The target is large ribosomal subunit protein eL20 from a Candidatus Bathyarchaeota archaeon.

Target sequence: MGEVKLYEVTGEIKKGKFKTPFTKLIKGMGPKDIVEKIYCEFGSRHKAKRSEVNIFKIEEASERV

Starting nanobody, numbered sequentially along the chain: EVQLVESGGGLVQPGGSLTLSCAASGSISSINIYAWYRQAPGKKRELVAGINRGGQTVYMDSVKGRFTISRDNAKNSVYLQMNSLRAEDTAVYYCAAFVKDYTSAGSRSDYWGQGTLVTVSS

Co-folded model of the target and the binder:
Amino acid sequence: MGEVKLYEVTGEIKKGKFKTPFTKLIKGMGPKDIVEKIYCEFGSRHKAKRSEVNIFKIEEASERV
Amino acid sequence: EVQLVESGGGLVQPGGSLTLSCAASGSISSINIYAWYRQAPGKKRELVAGINRGGQTVYMDSVKGRFTISRDNAKNSVYLQMNSLRAEDTAVYYCAAFVKDYTSAGSRSDYWGQGTLVTVSS
């Protein structure tokens, strides 16, 4: 059983020749969960297909001591 | 070094409102993300809300629509506006700051305040 963690995701939405960079603060159970949440949100809010969303980096904010 | 000082906690009736503040000082230019966490007696500490440099926010599901995190870069402060408070929101609330670049000079990746108590009681 995992715990919900805070992540910062950087990437871009590419539609044709146009690239729109994004930074998203999001919570989730791990990187796979985060990727699915990003695709779902951008599909519904930005009408972006998965092939149009490029994720560059997923960084967990809360580091252990 | 980063220091975080929370304020604004107190006793409030159900349905009421309260604003928590967190003042940051020290090496604050390295901070990427501020967050509020809370811990009720006998429970695990849990993320309440977070905000990054760009103003992107995240909220736990149970507080969405009731709580608003914001930051004021000029005052080096982060806020948590809490509306429609419920008994289950009773907890010690902690301000946290997460840095992006760690240094070998003994810097930590995260900093925490000492907490401020919020009590919601009828």

Every structure and outcome here is a computed prediction, not a measurement.

## Variant 1: A35L, F98Y, Y102R

In the nanobody's CDR1 loop, Ala35 grazes target Leu6. In CDR3, Phe98 rests against target Ala61 and Ser62, while Tyr102 has no steady partner.

The variant ranks lower, so the starting design remains the baseline. No reliable binding pose emerges. Larger side chains at 35 and 98 may crowd the interface, but their effects cannot be separated.

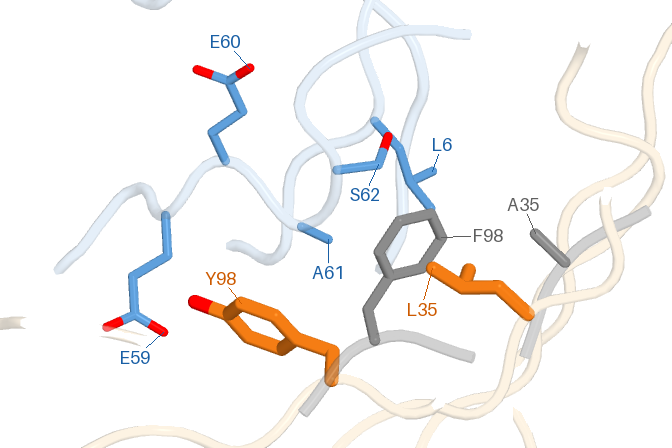
F98Y and A35L near target Leu6, Ala61 and Ser62, with old side chains gray, new ones orange and target residues blue. In every panel, a dashed line is a polar contact in that particular model; the text counts only contacts that most of the models share.

## Variant 2: N32K, S107V, D110S

Asn32 in CDR1 hydrogen-bonds to target Glu8. In CDR3, Ser107 makes no lasting contact and Asp110 brushes target Glu63.

The modelled interface improves, and all three mutations enter the baseline. Lys32 forms salt bridges with target Glu8 and Glu59. Val107 leans on target Arg64, whose backbone hydrogen-bonds with Ser110. Binder Arg108 gains a salt bridge to target Glu59, while binder Lys100 loses one to target Glu8. Adding positive charge and removing negative charge near glutamates plausibly helps.

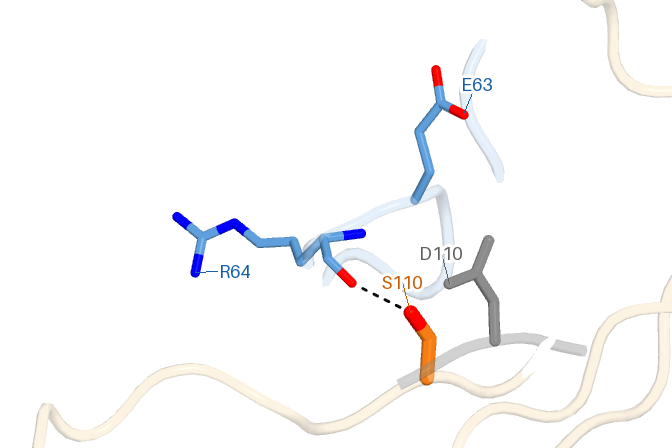
D110S beside target Glu63 and Arg64.

## Variant 3: Q56S, T57L, K100R

CDR2's Gln56 lies against target Lys24 and hydrogen-bonds to the backbone on either side, at Thr23 and Leu25. Binder Thr57 skims target Leu25, and CDR3's Lys100 currently has no steady contact.

The calculation favors this set, which is carried forward. Ser56 keeps the bond to target Leu25 and nestles against both it and Lys24, while binder Asn52 now bonds to target Thr23's backbone. Leu57 and Arg100 add no contacts, so a closer fit of the small serine along the target strand is one possible explanation.

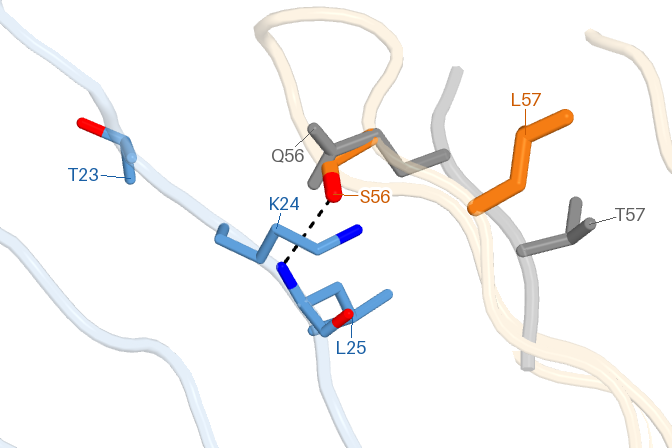
Q56S and T57L along target Thr23, Lys24 and Leu25.

## Variant 4: K32Y, S109D

Binder Lys32 pairs with target Glu8 and Glu59, while CDR3's Ser109 only just reaches target Glu63.

The result is a large predicted gain and a new baseline. Tyr32 lies against target Glu8. Asp109 hydrogen-bonds to target Ser62, sits against it and Arg64, and pairs backbone to backbone with the latter. Binder Leu47 gains contact with target Lys27, and binder Arg100 forms a salt bridge with target Glu8, though near the like-charged Lys57. CDR3 probably holds the target's tail better, with Arg100 making up for the missing lysine charge.

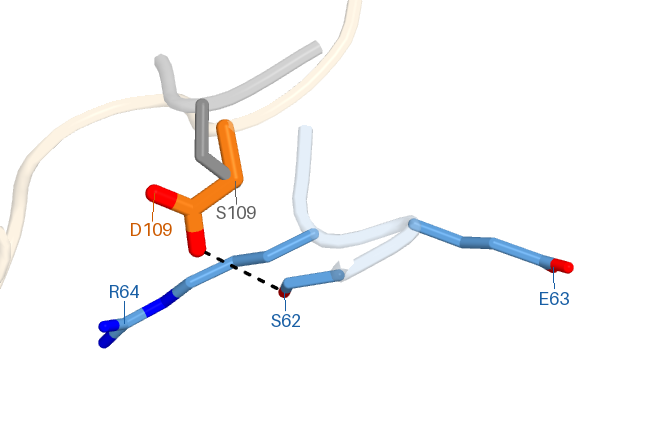
S109D with target Ser62, Glu63 and Arg64.

## Variant 5: Y32N, A105P, S110A

Binder Tyr32 contacts target Glu8, and CDR3's Ala105 has no regular partner. Ser110 rests on target Glu63 and hydrogen-bonds to the backbone there and at Arg64.

This variant ranks far lower and is dropped. Neither Asn32 nor Pro105 holds a contact, and Ala110 merely grazes target Glu63. Losing the aromatic ring and the serine hydroxyl likely outweighs gains elsewhere, including a salt bridge from binder Arg108 to target Glu8.

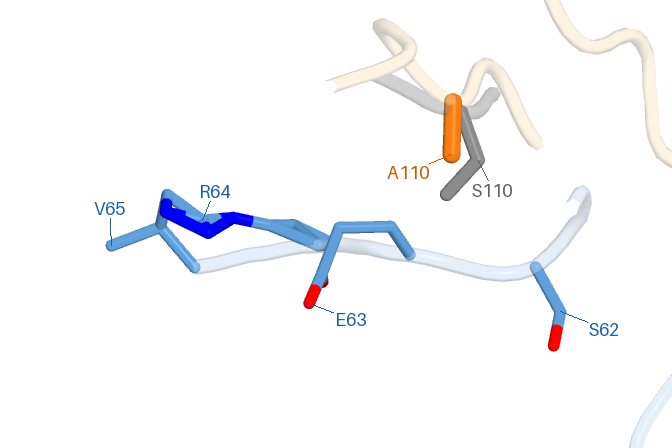
S110A beside target Ser62 through Val65.

## Variant 6: Y32K, F98L, R108F

In the baseline, Tyr32 meets target Glu8, Phe98 covers target Ala61 through Glu63, and CDR3's Arg108 leans on target Val65.

Together the mutations are predicted to be very harmful. Lys32 and Leu98 make only glancing contacts. Phe108 settles on target Glu8, Glu59 and Ala61, while binder Asp109 lets go of target Ser62. CDR3 appears to rearrange, buying new contacts at the cost of established ones.

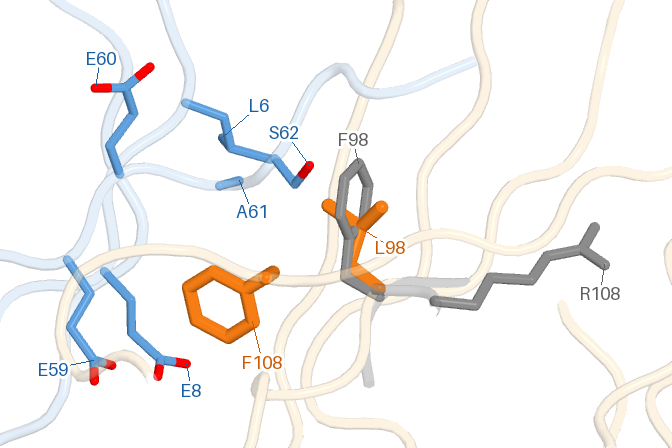
R108F and F98L near target Glu8, Glu59, Ala61 and Ser62, with the old binder overlaid on the new pose.

## Variant 7: L57I, R108F, S110A

CDR2's Leu57 skims target Leu25. In CDR3, Arg108 contacts target Val65, and Ser110 bonds to the backbone of target Glu63 and Arg64.

A large predicted loss follows, and the nanobody cannot be placed with confidence. Disturbing two contacts with the target's tail seems a likelier cause than the conservative change at 57.

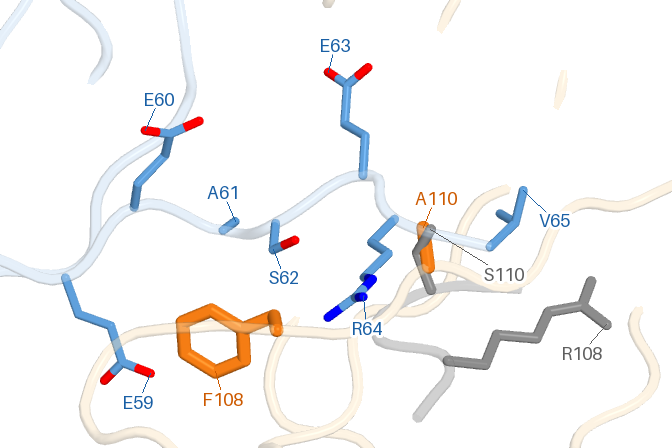
R108F and S110A near target Glu59 through Val65, overlaid on the baseline pose.

## Variant 8: G54L, S104D, R108F

Neither Gly54 in CDR2 nor Ser104 in CDR3 steadily touches the target, whereas Arg108 rests on target Val65.

The calculation strongly disfavors the combination and finds no dependable pose. R108F is a suspect, since it recurs in three large losses, but replacing a flexible glycine could also distort CDR2.

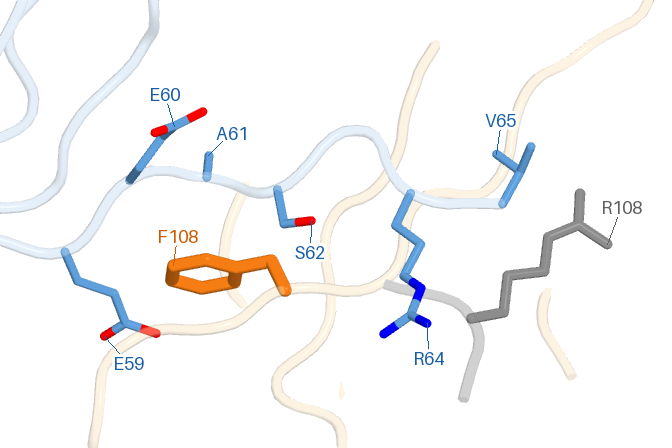
R108F near target Glu59, Ala61 and Val65, overlaid on the baseline pose.

## Variant 9: Y32H, F98E, R108K

The binder's Tyr32, Phe98 and Arg108 sit against target Glu8, Ala61 through Glu63, and Val65, respectively.

The modelled interface deteriorates sharply. His32, Glu98 and Lys108 each make a hydrogen bond, to target Glu8 and the backbones of Ser62 and Glu60 in turn. However, framework Arg45 loses its salt bridge to target Glu63, and binder Asp109 its bond to target Ser62. A carboxylate at 98 may be a poor substitute for a ring beside this acidic stretch.

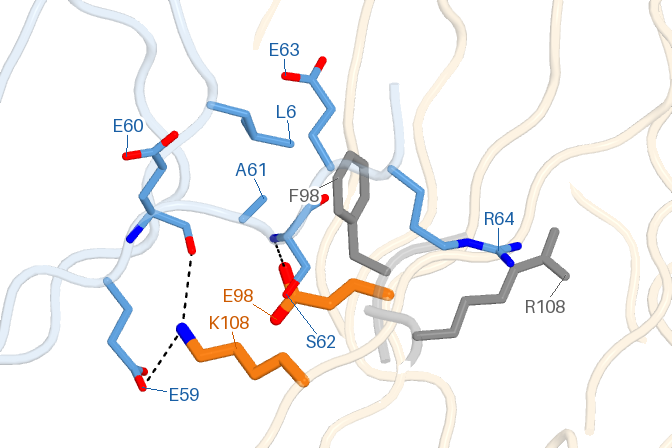
F98E and R108K near target Glu60 through Glu63.

## Variant 10: A35R, F98Y, G106A

CDR1's Ala35 brushes target Leu6. In CDR3, Phe98 spans target Ala61 through Glu63, and Gly106 grazes target Arg64.

The variant ranks far below the baseline, with no well-defined pose. As in variant 1, a bulkier residue at 35 accompanies an added hydroxyl at 98, suggesting limited room around one or both.

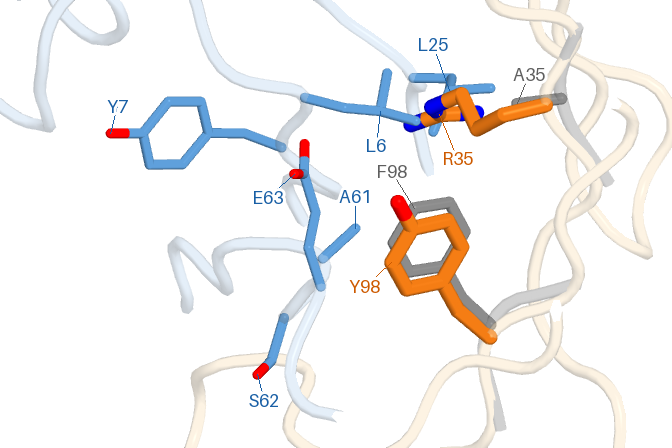
F98Y and A35R near target Leu6, Ala61 and Ser62, overlaid on the baseline pose.

## Variant 11: V58Y, S104L, S110P

CDR2's Val58 fits against target Leu25, Ile26 and Lys27. Binder Ser104 has no steady partner, while Ser110 bonds to the target's tail.

The predicted loss is large, and the binding geometry is unresolved. Tyrosine may be too big for the valine's site, and proline lacks both serine's hydroxyl and its backbone NH.

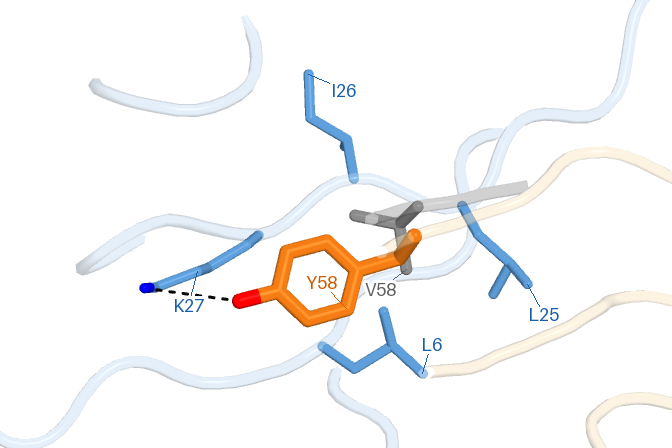
V58Y with target Leu6, Leu25, Ile26 and Lys27.

## Variant 12: Y32N, S56N, V107G

Binder Tyr32 lies on target Glu8, Ser56 contacts target Lys24 and the Leu25 backbone, and Val107 lightly touches target Arg64.

This set is heavily disfavored by the calculation. Asn32 hydrogen-bonds to target Glu8, and Gly107 holds no contact. Asn56 bonds to target Thr23's backbone, which binder Asn52 releases, so the two may compete. Framework contacts with target Lys27 and Glu63 also disappear.

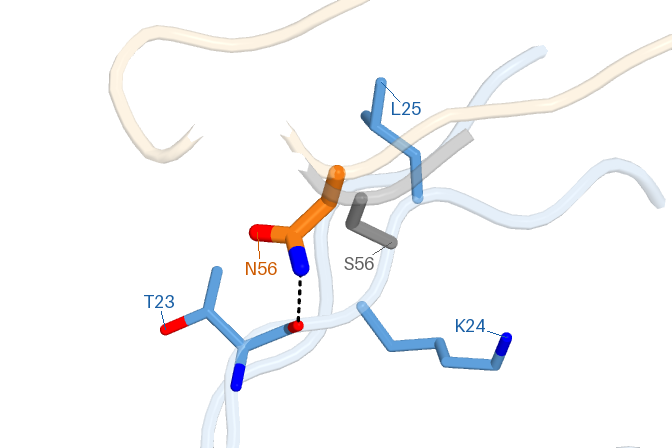
S56N along target Thr23, Lys24 and Leu25.

## Variant 13: I51V, D109Y

Ile51 in CDR2 just reaches target Leu25, while Asp109 in CDR3 hydrogen-bonds to target Ser62 and the Arg64 backbone.

The pair ranks much lower. Val51 keeps the same faint contact, but Tyr109 loses both bonds, and neighboring Ser110 loses its backbone pairing with target Arg64. This points toward the bulky tyrosine loosening CDR3's hold on the tail.

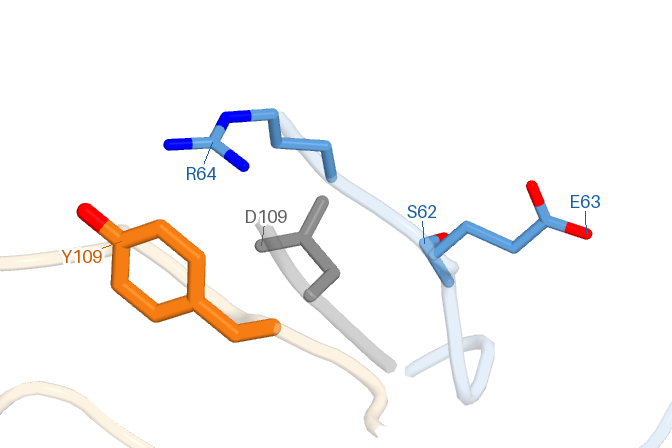
D109Y beside target Ser62, Glu63 and Arg64.

## Variant 14: R100H, D109S

In CDR3, Arg100 forms salt bridges with target Glu8 and Glu59, and Asp109 holds target Ser62 and Arg64.

Changing both is predicted to be very harmful. His100 offers only a hydrogen bond to target Glu59, Ser109 skims target Ser62 and Val65, and binder Ser110 loses its bonds to target Arg64. Weaker charge pairing and a looser tail may both contribute.

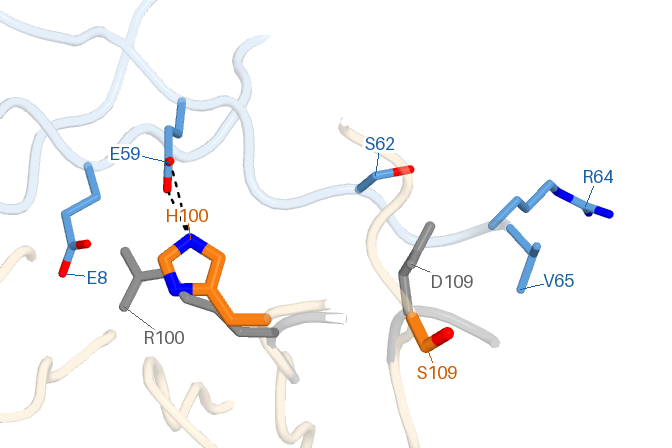
D109S and R100H with target Glu8, Glu59, Ser62 and Arg64.

## Variant 15: I28T, Y102R, S110A

CDR1's Ile28 and CDR3's Tyr102 lack steady contacts, whereas Ser110 bonds to the backbone of target Glu63 and Arg64.

The modelled interface deteriorates greatly. Ala110 still touches target Glu63 but makes no hydrogen bonds, and binder Arg108 and Asp109 lose some packing. Thr28 and Arg102 find no partners, making the missing hydroxyl the likeliest cause, although it is not tested alone.

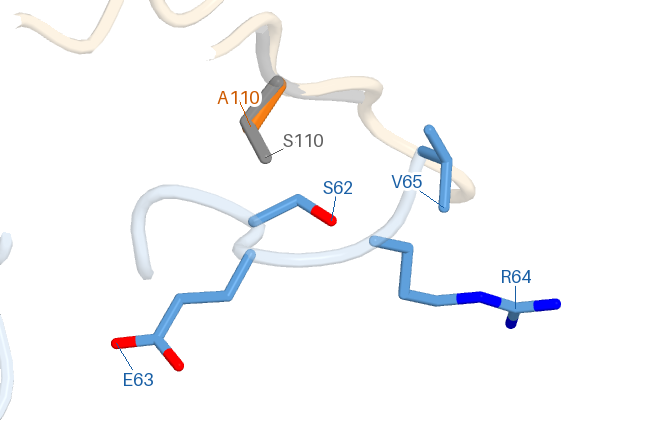
S110A with target Ser62 through Val65.

## Variant 16: N52R, S56L, F98Y

In CDR2, Asn52 hydrogen-bonds to target Glu8 and the Thr23 backbone, and Ser56 to target Leu25's backbone. CDR3's Phe98 covers target Ala61 through Glu63.

The outcome is a large predicted loss, with no trustworthy pose to explain it. Larger residues may not fit along the target strand, and every variant containing F98Y has lacked a clear pose.

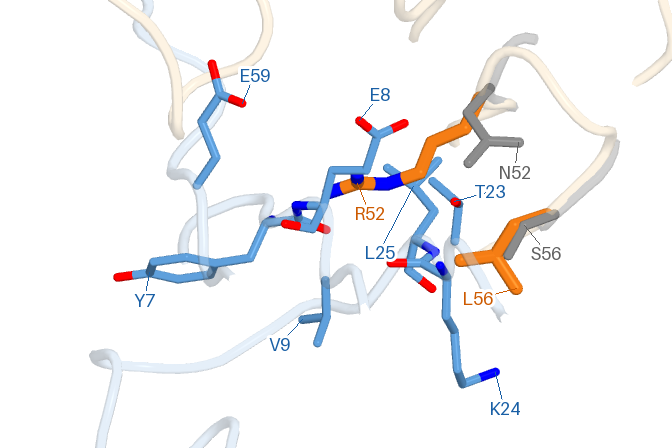
N52R and S56L near target Glu8 and Thr23 through Leu25, overlaid on the baseline pose.

## The design and its target

The best design is variant 4, which ranks far above the start and has a confidently predicted interface. It carries N32Y, Q56S, T57L, K100R, S107V, S109D and D110S.

Final sequence: EVQLVESGGGLVQPGGSLTLSCAASGSISSIYIYAWYRQAPGKKRELVAGINRGGSLVYMDSVKGRFTISRDNAKNSVYLQMNSLRAEDTAVYYCAAFVRDYTSAGVRDSYWGQGTLVTVSS

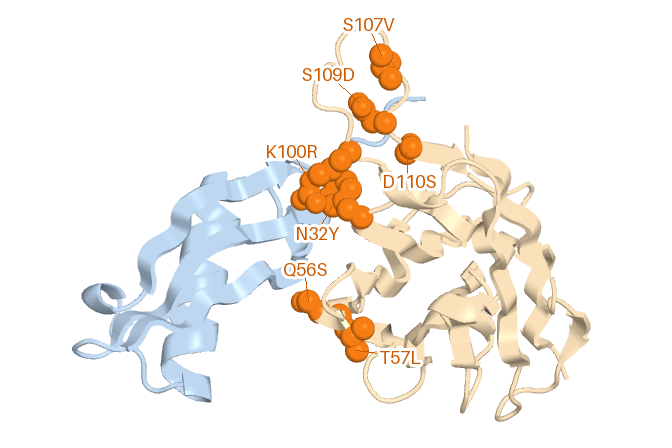
The final complex, with the target pale blue, the binder pale orange and side chains that differ from the start as orange spheres.

Because mutations always come in groups, preferences at single positions are inferences. The clearest is for a CDR3 that hydrogen-bonds along the target's tail, Ser62 to Val65. There the predictions favor short polar residues, Asp109 and Ser110, supported by packing from Phe98 and Arg108. Framework Tyr37, Arg45 and Trp112 surround target Glu63.

Near target Glu8 and Glu59, the predictions favor tyrosine at binder position 32 together with a positive Arg100. Along the target strand from Thr23 to Lys27, they favor compact hydrogen-bonding residues, binder Asn52 and Ser56. Hydrophobic packing comes from the binder's Ile33, Leu47 and Val58, and its Asp61 pairs with target Lys27.

The calculations disfavor combinations that add bulk at binder positions 35, 52, 56, 58 or 109, replace Tyr32, Phe98 or Arg108, or remove Ser110's hydroxyl. New contacts are predicted to be a poor trade when they loosen the hold on the target's tail.